Reshaping a minibinder for a Cupriavidus DUF3304 protein

The starting design was a helical minibinder of 73 residues, set against a DUF3304 domain-containing protein from Cupriavidus. The structures and outcomes described here were all computed, and none was measured.

Target sequence: MAVAISGCAVAPTSRIFVSPESVNYTEDYIHRYSILRISGERYGVGGGQVRPFSRGGAGSGDCCVWLPGIGQSIKVEWKVGEFHDLRPHWKTFSKDVVIIGEAPSKANAEGYLIIRFFEGHEIEAEFVQREKFHPANPRTDAAFSGKRLMRRKGE

Starting design: MSEKEEEERLIEELREELRKIKEEVDRKGKAAEEEARPKVFMVQHKYRKLMREEFGGAISLRKLYRIEKEVFG

Structure prediction before any mutation:
């Protein structure tokens, strides 16, 4: 009896509750970035003033939103220009990305979504559970000031 | 006010906000524990951000989690 067919479409309470953190591995200045559903509807968080890698690669991030869990897709939209560029000169990029990361120790875990920006307008979005978000974790060290090593997508 | 005294003030504010969340959990019981985790995270994020801006980094991260442990057990 194939009883499980009717129940297999439901992902149980595996959401993540996140604040974005950003790491910029490019020399672009990122004025704003936003987290969206694949449909284009805004989740309502993002960040901005993300400095070039040579200037530390860090920026601001909003708090806080429920997102789908690891393995699910989101859209990231970001706007690039020179530091002093006015909004009409900003260039907009958009990419769908699968949320990656180590499986959380608990359902509906809270933590940080690290958005990494790479050359060629590539990105990564990695969830790090709050208990693991610290400088000694190599997955998060680039999110902390002053100790950044260059990375490529997938590393 | 010294950097140390300002940090202590922020820590007391954090502790008070966490205590309010704990009181709510104590009042509502075990069912409220899971809904409290996002609230605790938002409070810790607020103070982590304030400390980063005031003192130049996440040097207080371990302390933030210690304070949570002290309040909640």
């Amino acid at each position: 009896m194939a009883v499980a067919i009717s129940g297999c479409a439901v992902a149980p309470t595996s959401r993540i509750f996140v604040s974005p953190e950003s790491v910029n591995y490019t020399e672009d200045y990122i004025h704003r970035y936003s987290i969206l559903r694949i449909s284009g509807e805004r989740y309502g968080v993002g960040g901005g003033q993300v400095r070039p890698f040579s200037r530390g690669g860090a920026g601001s991030g909003d708090c806080c939103v429920w997102l789908p869990g690891i393995g699910q897709s989101i859209k990231v939209e970001w706007k690039v220009g020179e530091f002093h560029d006015l909004r009409p000169h900003w260039k907009t990029f958009s990419k769908d990305v699968v949320i990656i990361g180590e499986a959380p120790s608990k359902a509906n875990a809270e933590g940080y979504l690290i958005i990494r920006f790479f050359e060629g307008h590539e990105i990564e979005a990695e969830f790090v559970q709050r208990e693991k978000f610290h400088p000694a974790n190599p997955r998060t060290d680039a999110a902390f000031s002053g100790k950044r090593l260059m990375r490529r997508k997938g590393e | 006010m010294s950097e140390k005294e300002e940090e202590e003030r922020l820590i007391e504010e954090l502790r008070e906000e966490l205590r309010k969340i704990k009181e709510e959990v104590d009042r509502k019981g075990k069912a409220a524990e899971e809904e409290a985790r996002p609230k605790v995270f938002m409070v810790q994020h607020k103070y982590r951000k304030l400390m980063r801006e005031e003192f130049g980094g996440a040097i207080s991260l371990r302390k933030l989690y210690r304070i949570e442990k002290e309040v909640f057990g």

The binder's second helix supplied most of the interface. Its P38, F41 and M42 covered a largely nonpolar target patch around F17, C63, C64 and W66, while its R37 formed a salt bridge with target E110. From the third helix, L61 rested against target F133 and H134, and Y65 and E68 engaged target R130.

1. F41→N/M42→H caused a large predicted loss. Binder F41 had nestled among target F17, C64, Y112 and R130, with binder M42 alongside. The mutant could not be placed reliably, perhaps because it stripped away nonpolar surface, though either mutation could be responsible.

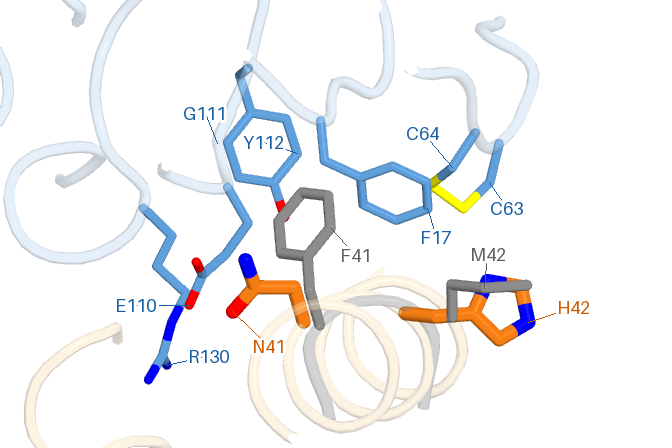
F41→N/M42→H overlaid on the earlier pose near target F17, C64 and Y112, with old side chains gray, new ones orange and target residues blue. These views use one predicted model apiece and draw its polar contacts as dashes; the text goes by what most predictions agree on, which may be fewer bonds.

2. With R37→Y, predicted affinity fell sharply. Arginine had paired with target E110 and hydrogen-bonded to the backbone of target A107. Tyrosine cannot form that salt bridge, which may be why no convincing binding mode emerged.

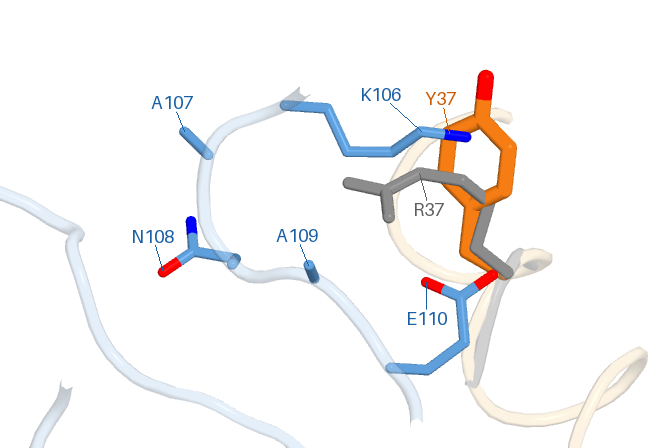
R37→Y overlaid on the earlier pose, beside target K106, A107 and E110.

3. P38→E/M42→W was strongly disfavored by the calculation. The proline had touched target F17 and W66, and the methionine target F17, C63 and C64. The mutant's placement was uncertain; added charge, added bulk or both may have suited this patch poorly.

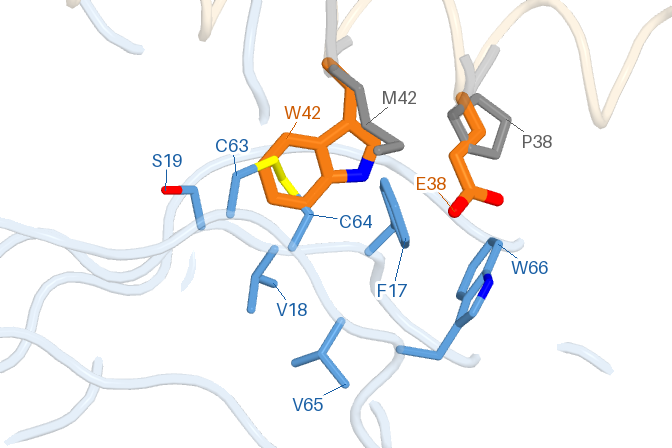
P38→E/M42→W overlaid on the earlier pose, near target F17, C64 and W66.

4. M42→D was predicted to destabilize the complex severely, and gave no dependable pose. A short, charged aspartate is probably a poor substitute for methionine against target F17, C63 and C64, where it would have to shed water with little in return.

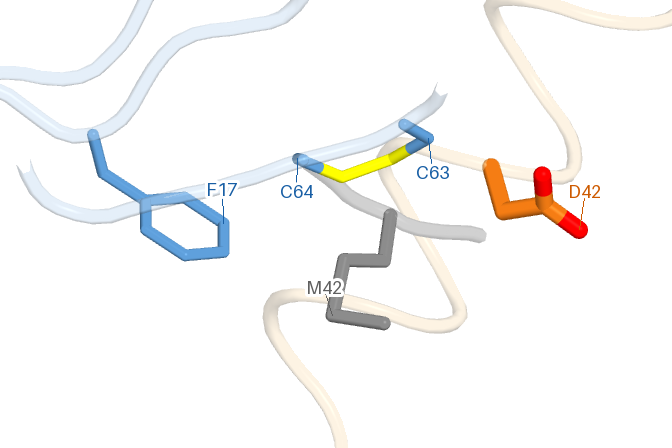
M42→D with target F17, C63 and C64.

5. L61→F/G73→R brought a predicted gain and became the best design so far. The new phenylalanine kept leucine's contact with target F133 and traded target H134 for F144. Binder residue 73 made no lasting contact before or after, so aromatic packing is the likelier explanation, although neither mutation was tested alone.

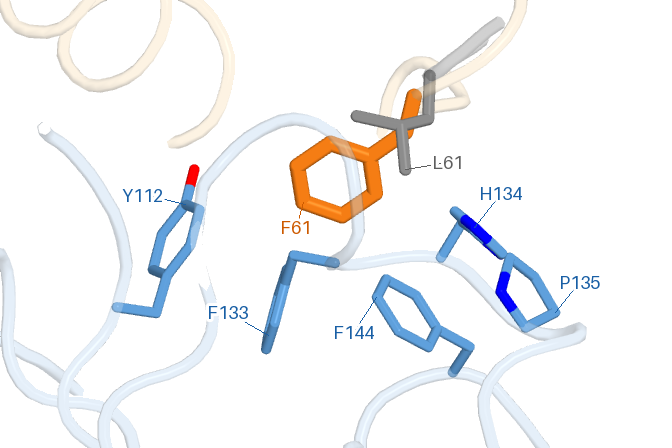
L61→F with target F133, H134 and F144.

6. Predicted affinity dropped steeply with R37→K, and the binder found no settled position. Positive charge alone was apparently insufficient. Arginine's broad guanidinium group can donate hydrogen bonds in several directions, which may suit target E110 and the nearby backbone.

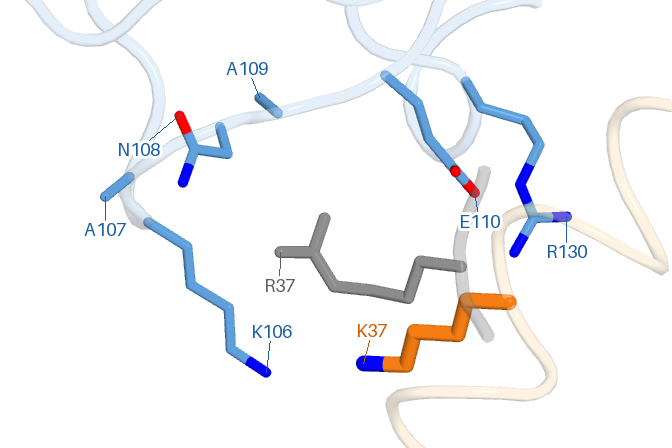
R37→K with target K106, A107 and E110.

7. R37→S was disfavored by the calculation, though less severely. Serine hydrogen-bonded to target K106 and E110, perhaps partly making up for the lost salt bridge and backbone bond. Elsewhere, binder F61 shifted from target F133 toward R130 and E131.

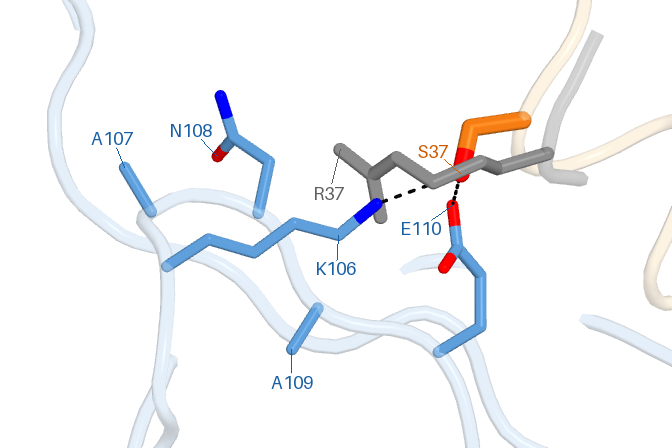
R37→S with target K106, A107 and E110.

8. P38→M raised predicted affinity and was carried forward. Methionine preserved the contacts with target F17 and W66 and also reached E110, while binder E34 and R37 gained hydrogen bonds to target N108. The longer side chain probably filled the site better, and removing a proline may also have relaxed the helix.

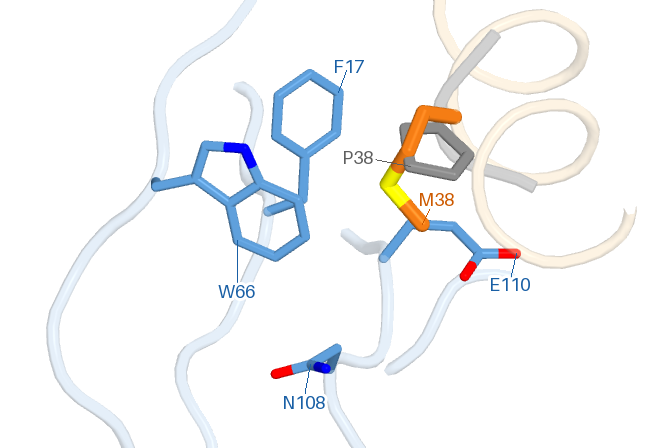
P38→M with target F17, W66, N108 and E110.

9. F41→N, this time alone, produced a large predicted loss. The phenylalanine ring had spanned a site lined by target F17, V18, S19, G111 and Y112. No trustworthy pose remained, possibly because asparagine is too short to fill that space or reach its polar groups.

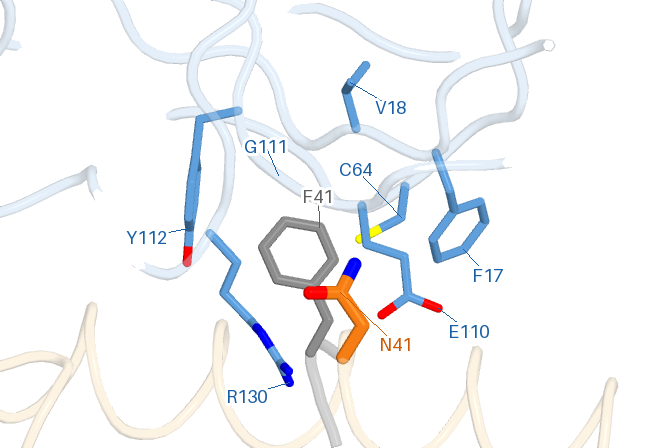
F41→N with target F17, G111, Y112 and R130.

10. The calculation strongly disfavored M42→K/F61→E. Lysine still touched target F17 and C63 but lost C64. Glutamate kept target F133 but gave up Y112, H134 and F144. Each put a charge on a largely nonpolar surface, so both may have contributed.

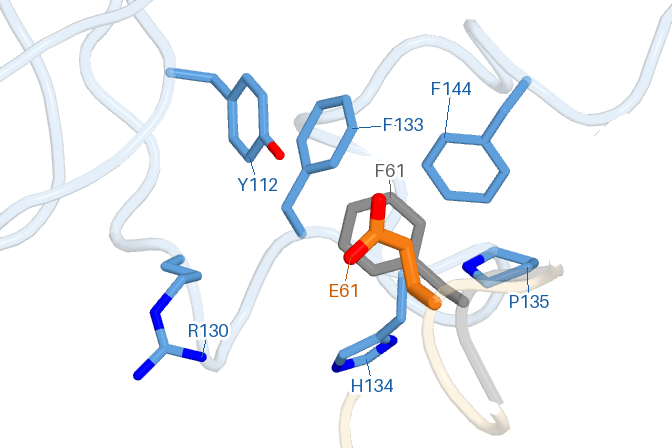
F61→E with target Y112, F133, H134 and F144.

11. M38→T sent predicted affinity sharply down, leaving the binder's position unresolved. Methionine had stretched across target F17, W66 and E110. The smaller, more polar threonine probably covers those aromatic rings poorly.

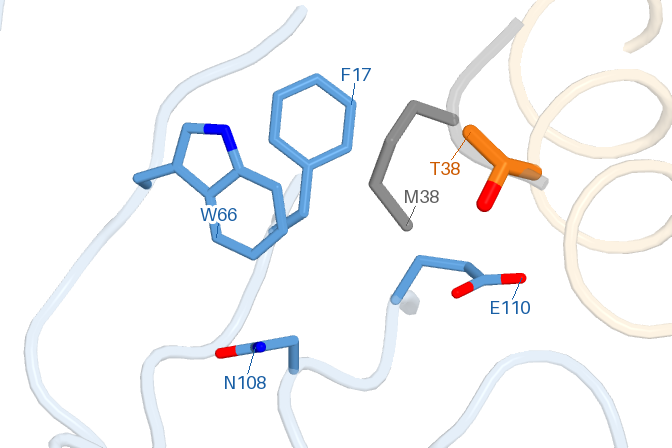
M38→T with target F17, W66 and E110.

12. M38→I/E54→Q left predicted affinity about level and was not kept. Isoleucine held on to target F17 and W66 but not E110, and binder residue 54 had no persistent target contact in either form. Isoleucine is branched like threonine, which suggests that nonpolar surface matters more here than branching.

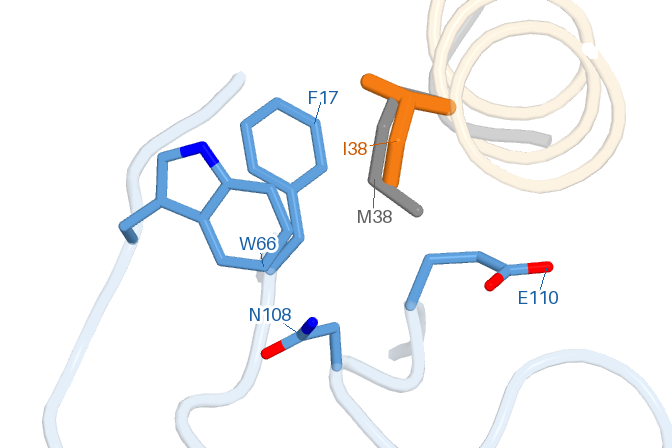
M38→I with target F17, W66 and E110.

13. R37→Q/M38→I was predicted to destabilize the complex greatly. Glutamine hydrogen-bonded to target K106 but lost the salt bridge to E110 and the backbone bonds to A107 and N108. Since isoleucine was tolerated in the previous mutant, losing arginine was the likelier cause.

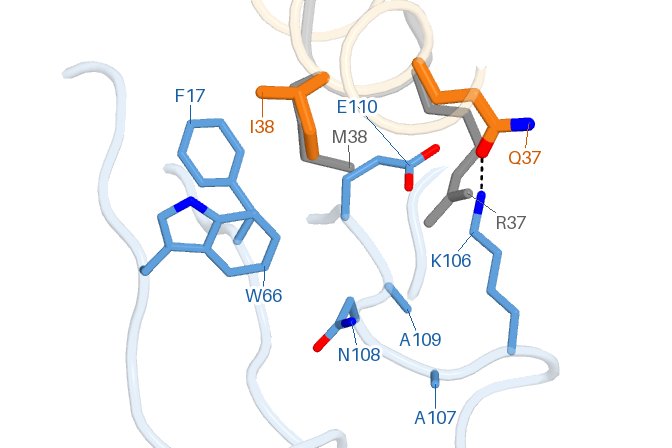
R37→Q/M38→I with target F17, W66, K106 and E110.

14. F41→Q made little difference to predicted affinity, so the best design so far stayed as it was. Glutamine gave up target F17, V18, S19 and Y112 but hydrogen-bonded to the backbone of target G111. That bond may have offset the lost packing, and may lie beyond the reach of the shorter asparagine.

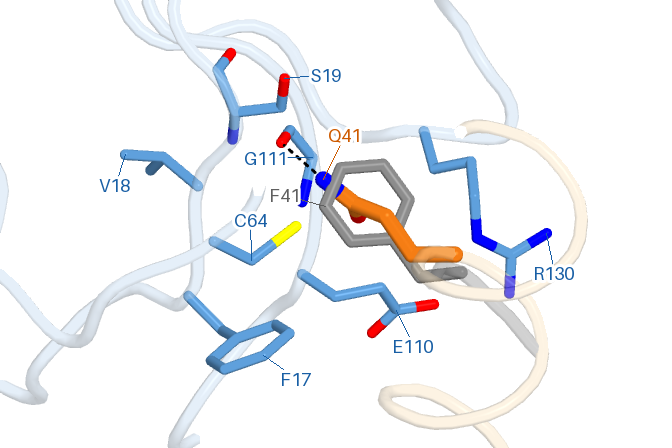
F41→Q with target C64, E110, G111 and R130.

15. A large predicted loss followed M38→Q/F41→W, with no credible pose to explain it. Both original side chains had leaned on target F17. Glutamine may be too polar for its site, or tryptophan too bulky for its own; the two effects cannot be separated.

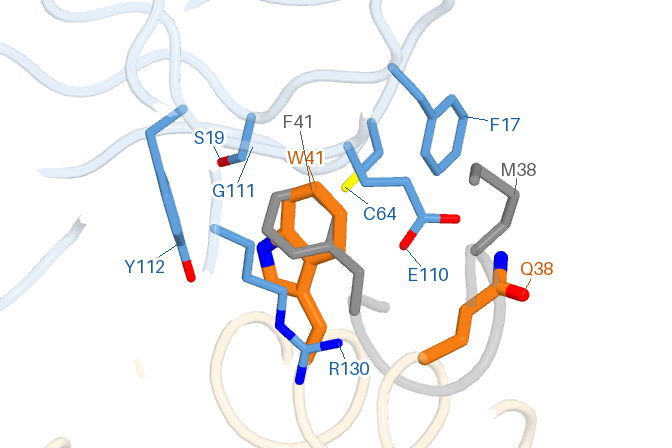
M38→Q/F41→W with target F17, E110, G111 and Y112.

16. F41→H/G57→Y was predicted to stabilize the complex, and both mutations were kept. Histidine retained ring contacts with target F17, Y112 and R130 and hydrogen-bonded to target S19 and the G111 backbone. Meanwhile, binder H45 lost its bond to target S19, and binder R48 its salt bridge to target E21. Binder Y57, in a loop, made no consistent target contact, so histidine's blend of packing and polarity is the more plausible cause, though it was not isolated.

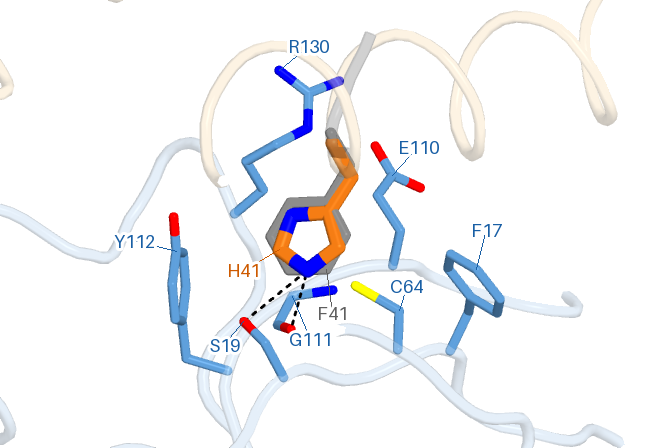
F41→H with target F17, S19, G111 and Y112.

17. M38→Q/E68→L lowered predicted affinity greatly, and no clear binding mode survived. It replaced the methionine lying against target F17 and W66 and removed the glutamate paired with target R130. Either change could account for the result.

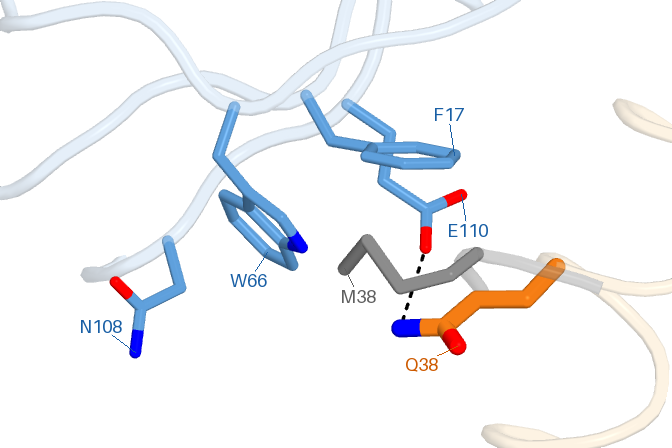
M38→Q with target F17, W66 and E110.

The best design overall was mutant 16, which carried P38→M/F41→H/G57→Y/L61→F/G73→R. Its predicted affinity was far above that of the starting design, and its interface was modelled with confidence.

Final design: MSEKEEEERLIEELREELRKIKEEVDRKGKAAEEEARMKVHMVQHKYRKLMREEFGYAISFRKLYRIEKEVFR

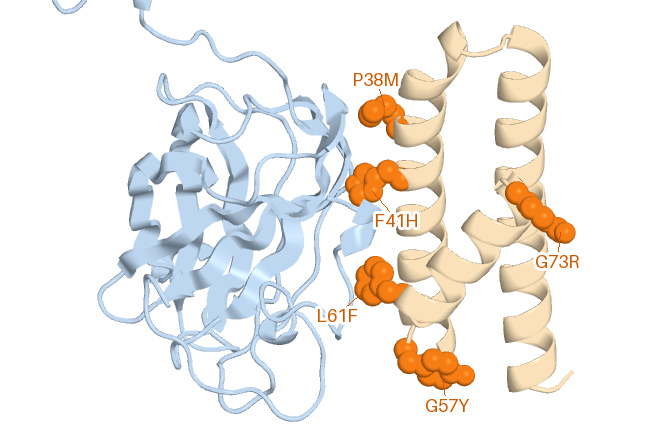
The final complex, with the target pale blue, the binder pale orange and side chains that differ from the start as orange spheres.

Against this target, the predictions favor an interface built on binder positions 37, 38, 41 and 42. At 37 they prefer arginine, which engages both target E110 and the backbone around N108; even lysine was no substitute. At 38 they favor a sizeable nonpolar side chain over target F17 and W66, with methionine preferred to proline and isoleucine apparently tolerated. At 42 they favor methionine against target F17, C63 and C64. Position 41 seems to need a ring that fills the site or a polar group that reaches the target's G111 backbone, and histidine offers both.

On the third helix, the favored design sets an aromatic residue at 61 against target F133 and F144, and keeps binder Y65 and E68 beside target R130, although none of these was tested alone. The predictions argue against replacing binder R37, and against short polar side chains at 38, 41 and 42. More tentatively, since the evidence comes from paired mutations, they also disfavor glutamine or glutamate at 38, tryptophan at 41 or 42, histidine or lysine at 42, and glutamate at 61.